# Nanobody design against an archaeal PRC-barrel domain protein

The site on this PRC-barrel domain-containing protein from Candidatus Bathyarchaeota mixes hydrophobic side chains with charged residues and backbone groups across helices, strands and loops. A binder has to cover the nonpolar surface while compensating any polar group that it takes out of water. All structures here are computed, as is every judgment of whether binding rises, falls or holds; nothing is measured.

Target sequence: MTIVEQLHNKKVITKDEIEVGSISGAVMDDQWRITHLHLALNNETTHKLKYIKPMMGHVNLCLPVHIIENKNEAIYLTKTLEEIKILPGCKTH

Starting nanobody (VHH): EVQLVESGGGLVQAGESLRLSCAASGSTSNILSMGWYRQPPGKQREGVAAILFDGSTNYAESVKGRFAISKANAKNTVYLQMNSLRPEDTAVYYCKVLLLTDPYWGQGTQVTVSS

Co-folded model of the target and the binder:
């Protein structure tokens, strides 16, 4: 049985065990390093963090890759929900 | 753990084409990017082309318009189509797979472009 493995199917979970969204993109710098991932927030987290929900799409936060842990079923952050609140929004089109 | 199998290198004349392939096997969940780096003789390894999990691509300026990266997701395989090859493209080409923060490198394949 072959199942296509996809990062955008994985939940992103904070250190305090709150499901906040999924990975929607990545940023590569001019040194050929992946520096950030785009976190597309789910509706509940958008509300909790007091963001205005866009009519289409999601609020995207820029996650530095160094706060991300790799797990089989989900992607865990080394930061709590409160700590990620200060992350900047990612520029999207 | 990921194992990488590279193929497609060789000796060609300037102006000709080659296609490199790299198949990833093992624990291939969470592949963030796949791509190619090269090490010209006596020089440091440099990025050539990368394809990210969201499908976006990056190319070194020296290869834009000549090289094309693509992937076959069902096979965890990345390809580099190298057209209009120049002697300056002579290098050992390395496949790289990034599992989130963990890089994995192939053994390298020699590409030699004679004038």
């Amino acid at each position: 049985m072959t199942i296509v493995e996809q990062l955008h199917n994985k939940k992103v979970i904070t250190k305090d065990e709150i499901e906040v969204g999924s990975i929607s993109g990545a940023v590569m710098d001019d040194q050929w390093r992946i520096t950030h991932l785009h976190l597309a927030l789910n509706n509940e987290t958008t509300h909790k963090l007091k963001y205005i929900k866009p009519m289409m799409g999601h609020v995207n936060l820029c996650l530095p890759v160094h706060i991300i842990e790799n797990k089989n079923e989900a992607i865990y952050l080394t930061k709590t929900l409160e700590e990620i609140k200060i992350l900047p929004g990612c520029k999207t089109h | 753990e990921v194992q990488l199998v590279e193929s497609g290198g060789g000796l060609v004349q300037a102006g000709e084409s080659l296609r490199l392939s790299c198949a990833a096997s093992g624990s291939t969940s969470n592949i963030l990017s796949m791509g190619w780096y090269r090490q010209p003789p006596g020089k440091q390894r440099e990025g050539v082309a990368a394809i990210l999990f969201d499908g976006s691509t990056n190319y070194a300026e020296s290869v834009k318009g000549r090289f094309a990266i693509s992937k076959a997701n069902a096979k965890n395989t990345v390809y580099l189509q190298m057209n209009s090859l120049r002697p300056e493209d002579t290098a050992v080409y390395y496949c790289k797979v990034l599992l989130l923060t963990d890089p994995y490198w192939g053994q390298g394949t020699q590409v030699t472009v004679s004038s």

Numbering is sequential along each chain and follows no antibody scheme. Each round makes replacements in the working design, the best binder so far.

Round 1. L32H replaces a CDR1 leucine that rests against target Leu7, Ile34 and Leu37. Versus the working design, the variant is predicted to be a much weaker binder. It has no reliable modelled pose, perhaps because a polar imidazole fits badly among three aliphatic side chains.

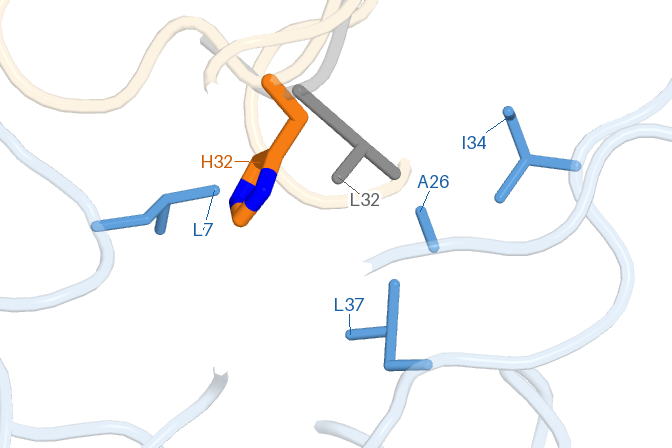
L32H overlaid on the earlier pose, with the old side chain gray, the new one orange, and target Leu7, Ile34 and Leu37 blue. Here and below, any dashes link polar atoms that lie close in one sampled model; the description keeps to bonds found in a majority of the models.

Round 2. L52F and D54E alter CDR2, where Leu52 touches target Ala26, Met28 and Ile34, and Asp54 lies against target Gly25. The predicted consequence for complex formation is a large loss. No dependable complex emerges; both side chains grow, so either might crowd the target strand.

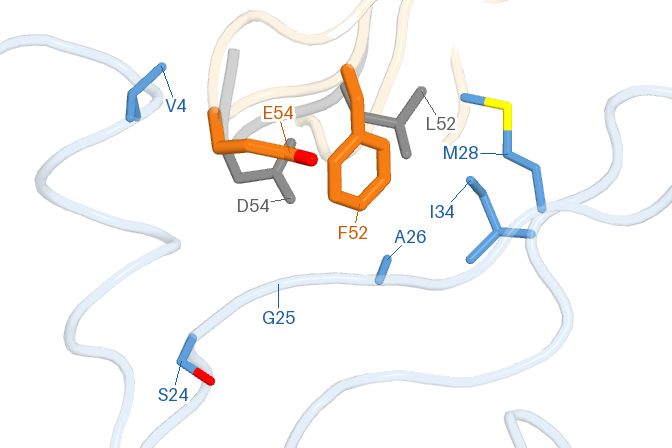
L52F and D54E near target Gly25, Ala26, Met28 and Ile34.

Round 3. L52K changes only the leucine facing target Ala26, Met28 and Ile34. Modelled association is strongly disfavored relative to the working design. The binder cannot be placed with confidence, plausibly reflecting the cost of burying a charge on a nonpolar patch.

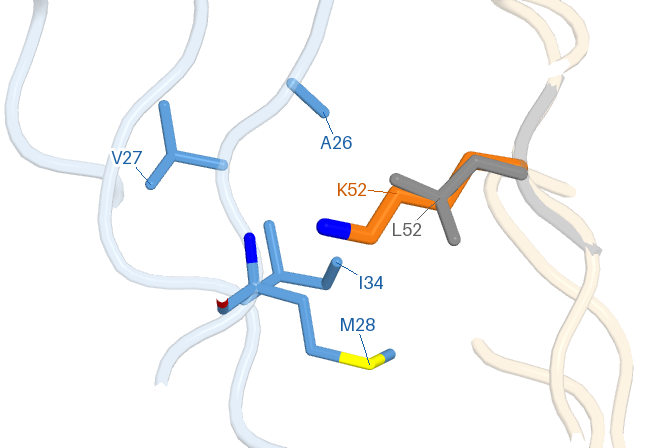
L52K overlaid on the earlier pose, beside target Ala26, Met28 and Ile34.

Round 4. F53K replaces the CDR2 ring that spans target Leu7, His8 and the strand from Ile23 to Ala26, while L100I alters a CDR3 contact with target Asn70. According to the model, the pair greatly decreases binding. The pose is uncertain. Losing the broad aromatic contact is a likely cause, though the two effects are not separated.

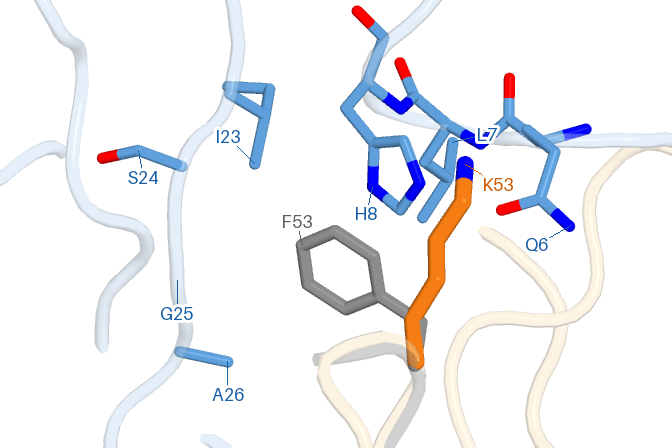
F53K overlaid on the earlier pose, with target Leu7, His8 and Ile23 to Ala26.

Round 5. N58R changes a CDR2 asparagine lying on target Met28 and Trp32, and L98Q a CDR3 leucine touching target Ile34. The variant is predicted to be the stronger binder and becomes the working design. Arg58 stays on target Trp32 and hydrogen bonds to the backbone of Asp29, while Gln98 keeps the contact with target Ile34. Elsewhere, binder Asn30 gains a hydrogen bond to target Lys10, and binder Asn73 meets target Thr2. Arginine's reach may help, but either replacement could be responsible.

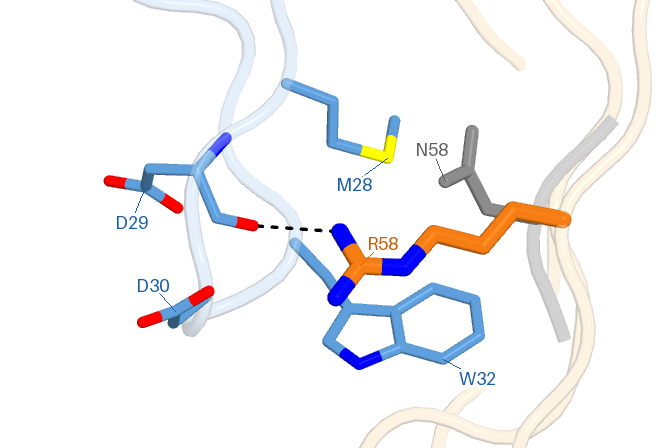
N58R beside target Met28, Asp29, Asp30 and Trp32.

Round 6. I31T, G55L and R58L come together. Binder Ile31 touches target Ile3, Gly55 grazes target Val4, and Arg58 engages target Asp29 and Trp32. The computed effect on complex formation is a loss. Leu58 covers target Met28 and Trp32 without the hydrogen bond, Thr31 only skims target Ile3 and Leu7, and Leu55 finds no lasting partner. The missing bond and thinner packing may both matter.

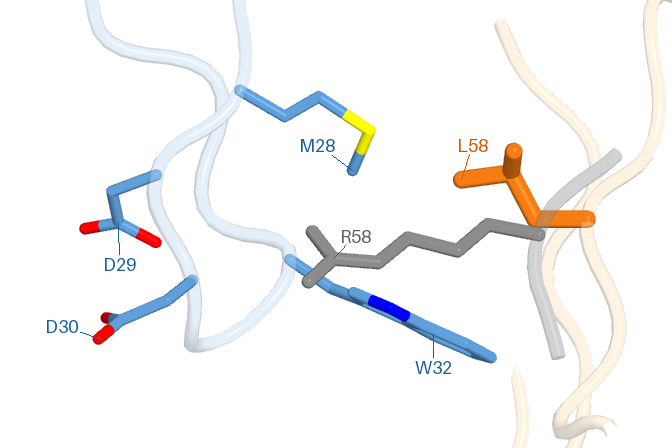
R58L beside target Met28, Asp29 and Trp32.

Round 7. N30T replaces the CDR1 asparagine bonded to target Lys10, and G55I the CDR2 glycine near target Val4. Association is predicted to be heavily disfavored. No trustworthy pose shows why, although β-branched residues can restrict loop shapes that asparagine and glycine allow.

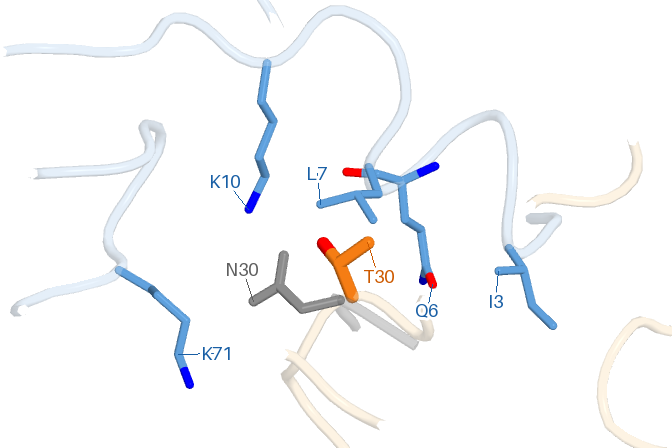
N30T overlaid on the earlier pose, near target Leu7, Lys10 and Lys71.

Round 8. F53N acts alone on the ring covering target Leu7, His8 and Ile23 to Ala26. In the model, it sharply decreases binding, and no convincing complex forms. A small polar amide probably cannot match the broad nonpolar face that phenylalanine lays over the target's glycine and alanine.

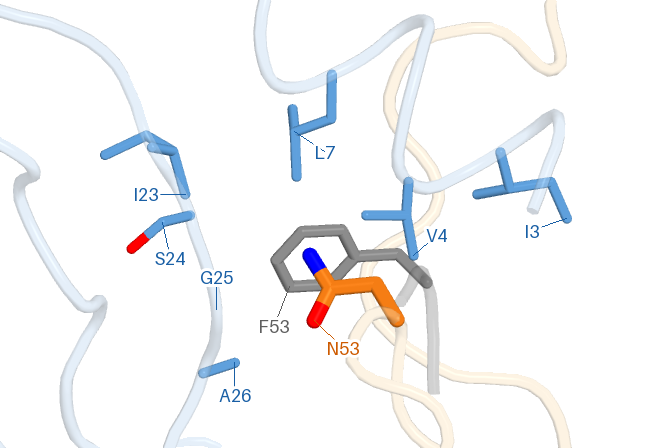
F53N with target Leu7 and Ile23 to Ala26.

Round 9. R58W replaces the arginine on target Asp29 and Trp32, and Y59F changes its neighbor, which just brushes target Trp32. This variant is expected to bind far more weakly than the working design. Its placement is unresolved; the bulky indole, the lost arginine bond or the missing tyrosine hydroxyl could each contribute.

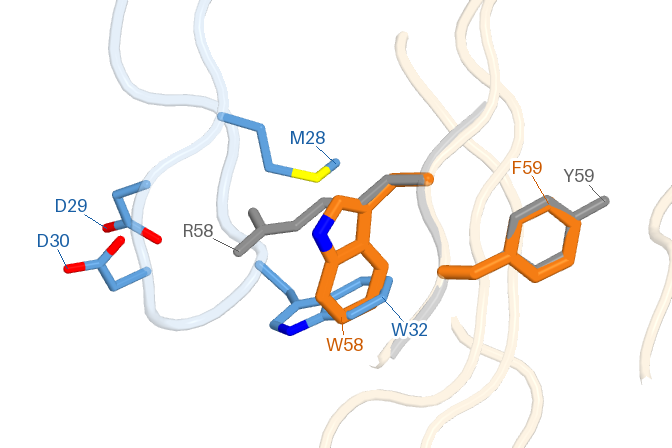
R58W and Y59F overlaid on the earlier pose, near target Met28, Asp29 and Trp32.

Round 10. L32V shortens the CDR1 leucine, which now sits on target Ile34 and Leu37. The predicted result for complex formation is a gain, and the replacement is carried forward. Val32 keeps both partners, while binder Asn30 loses its hydrogen bond to target Lys10. The contacts do not explain the gain, though a compact nonpolar side chain may fit with less strain.

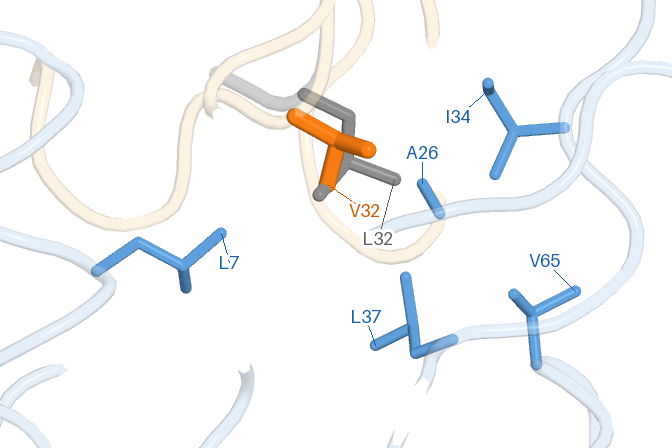
L32V among target Leu7, Ile34 and Leu37.

Round 11. R58T replaces an arginine that now bonds to the backbone of target Asp29 and Asp30 and leans on Asp30 and Trp32. Computed association is disfavored relative to the working design. Thr58 retains only target Trp32, suggesting that it is too short to reach the loop backbone.

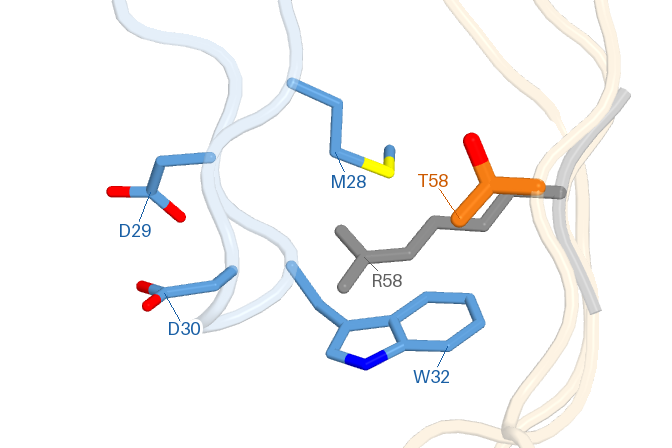
R58T beside target Asp29, Asp30 and Trp32.

Round 12. N30D puts a charge where asparagine touches target Lys10 and hydrogen bonds to target Asn70 and the Lys71 backbone. According to the model, binding is about the same, and the working design stands. Asp30 forms a salt bridge with target Lys10 and keeps the Asn70 bond but loses the backbone bond, possibly an even trade.

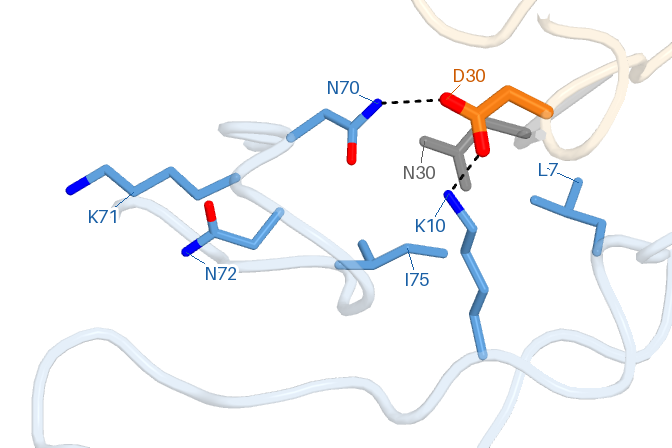
N30D near target Lys10, Asn70 and Lys71.

Round 13. S33A changes a CDR1 serine in faint contact with target Met28 and Ile34, and P103D a CDR3 proline with no consistent partner. The variant is predicted to be about as good a binder and is not adopted. Ala33 settles against target Ile34 while Asp103 remains unengaged, so the extra packing apparently brings little net benefit.

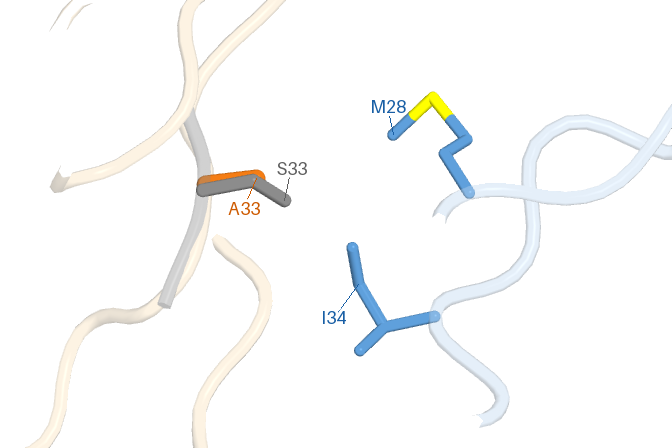
S33A beside target Met28 and Ile34.

Round 14. N30D, L99T and P103D are combined. Binder Asn30 contacts target Lys10, Asn70 and Lys71, whereas CDR3 Leu99 and Pro103 have no persistent partners. The modelled consequence for complex formation is a gain, and all three enter the working design. Binder Asp30 bonds to target Asn70, Thr99 stays unengaged, and Asp103 now forms a salt bridge with target Arg33. The binder's Ser29 backbone also bonds to target Asn70, and framework Tyr37 leaves target Trp32 for the Gln31 backbone. The salt bridge may help, but N30D and P103D each appear in an earlier neutral variant and L99T is never tested alone, so the credit belongs to the combination.

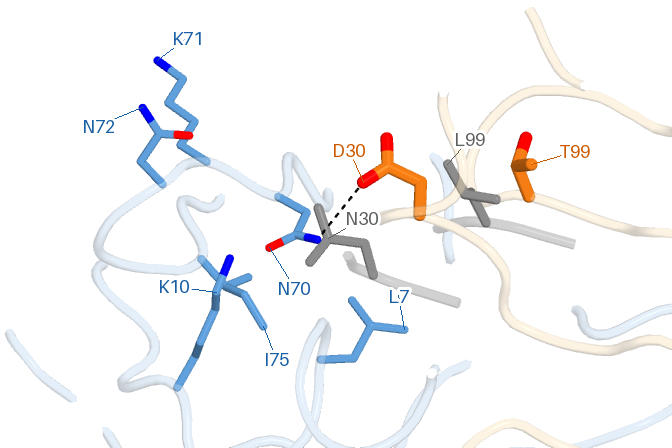
N30D and L99T, with target Lys10, Asn70 and Lys71.

Round 15. F53Y, R58V and Q98L alter three contact points. Phe53 covers target Leu7, His8, Ile23, Gly25, Ala26 and Leu37; Arg58 engages target Met28, Asp29 and Trp32; and Gln98 lies along target Arg33 and Ile34, bonding to the latter's backbone. Predicted association is strongly disfavored, with no credible pose. Two hydrogen-bonding side chains disappear and a hydroxyl is added at a largely nonpolar contact, any of which might be costly.

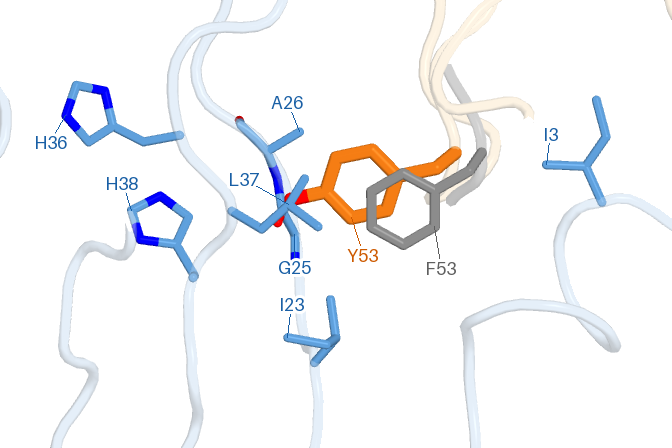
F53Y overlaid on the earlier pose, near target Ile23, Gly25, Ala26 and Leu37.

Round 16. Q98E swaps amide for carboxylate at the contact with target Arg33 and Ile34. The model indicates greatly decreased binding. Glu98 keeps the packing and backbone bond with target Ile34 but loses Arg33, despite their opposite charges. Binder Phe53 also loses target Leu37, and Arg58 loses target Met28. These shifts hardly explain so large a drop; partial burial of an unpaired charge might.

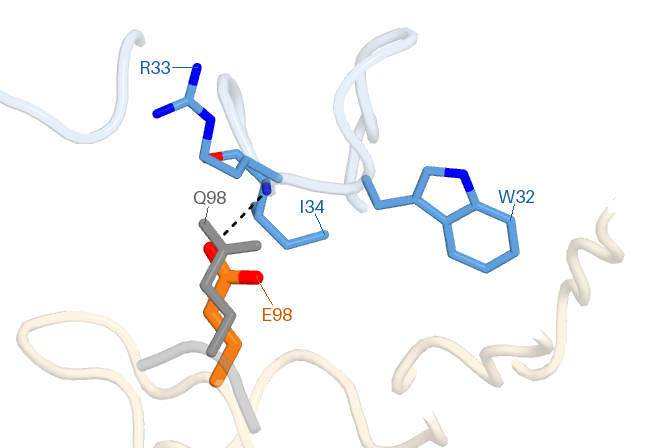
Q98E beside target Trp32, Arg33 and Ile34.

Round 17. S29Q lengthens a CDR1 residue whose backbone bonds to target Asn70. The variant is expected to bind about as well as the working design, which stays unchanged. Gln29 makes the same bond, presumably because that interaction needs no particular side chain.

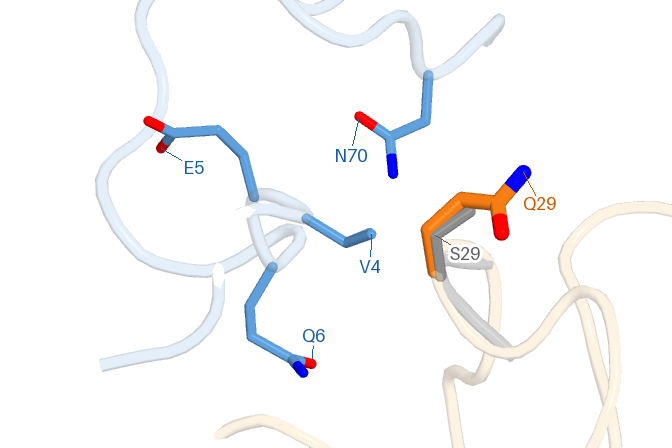
S29Q with target Val4, Glu5, Gln6 and Asn70.

Round 18. D30K reverses the charge of the residue bonded to target Asn70, and V32T changes the valine on target Ile34. The computed outcome for complex formation is a large loss. Lys30 bonds to target Asn70 and the Lys71 backbone, and Thr32 touches target Leu7 and Ile34, but binder Ser29 loses its backbone bond. Repulsion from target Lys10 or a hydroxyl in the nonpolar patch could be responsible.

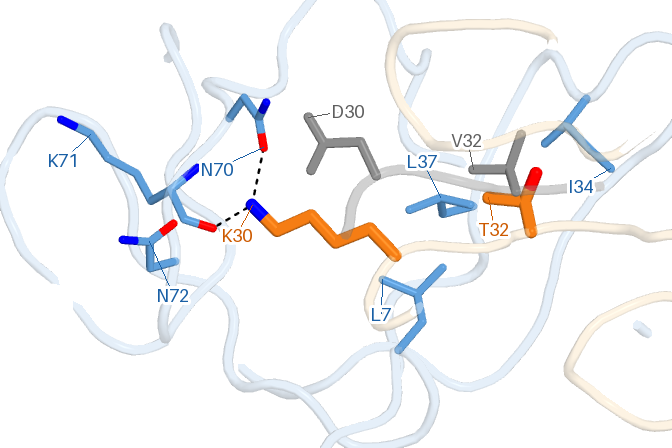
D30K and V32T with target Leu7, Ile34, Asn70 and Lys71.

Round 19. Q98S shortens the glutamine that lies on target Arg33 and Ile34 and bonds to the Ile34 backbone. Modelled association is disfavored relative to the working design. Ser98 holds no stable contact, which suggests that polarity is insufficient here without reach.

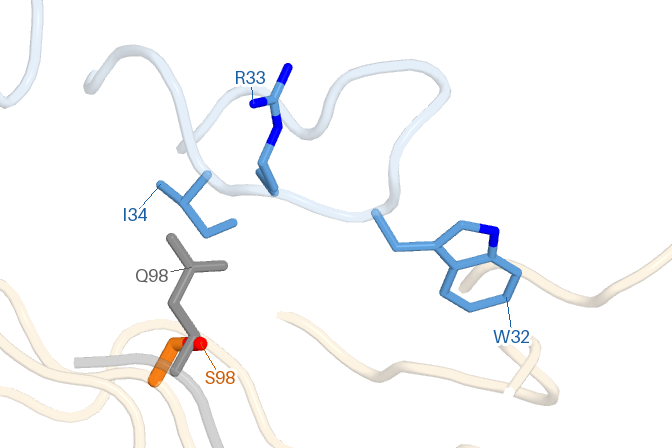
Q98S beside target Trp32, Arg33 and Ile34.

The best design overall comes from round 14 and carries N30D, L32V, N58R, L98Q, L99T and P103D. It is predicted to bind far better than the starting nanobody, and its interface is modelled with confidence.

Final sequence: EVQLVESGGGLVQAGESLRLSCAASGSTSDIVSMGWYRQPPGKQREGVAAILFDGSTRYAESVKGRFAISKANAKNTVYLQMNSLRPEDTAVYYCKVQTLTDDYWGQGTQVTVSS

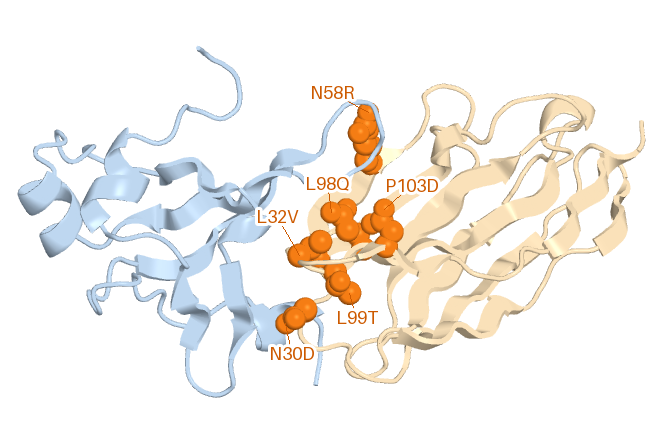
The final complex, with the target pale blue, the binder pale orange and the side chains that differ from the start as orange spheres.

The predictions favor a closely fitted nonpolar center: binder Phe53 across target Leu7, His8 and the strand around Gly25, Leu52 on target Met28 and Ile34, and Val32, in preference to leucine, on target Ile34. Every variant that puts a more polar or charged side chain at one of these positions fares much worse in the model, although some carry other replacements too.

Around that center, the predictions favor polar side chains long enough to reach the target's loop backbone: Arg58 for target Asp29, and a neutral Gln98 for target Ile34. Shortening either, or making position 98 acidic, is best avoided. Binder Asp30 by target Asn70 and Asp103 by target Arg33 are favored as a set with Thr99, while position 29 accepts serine or glutamine. Bulkier residues at binder positions 52, 54 and 55, and lysine or threonine at 30, deserve caution, though their predicted losses come only from combined replacements.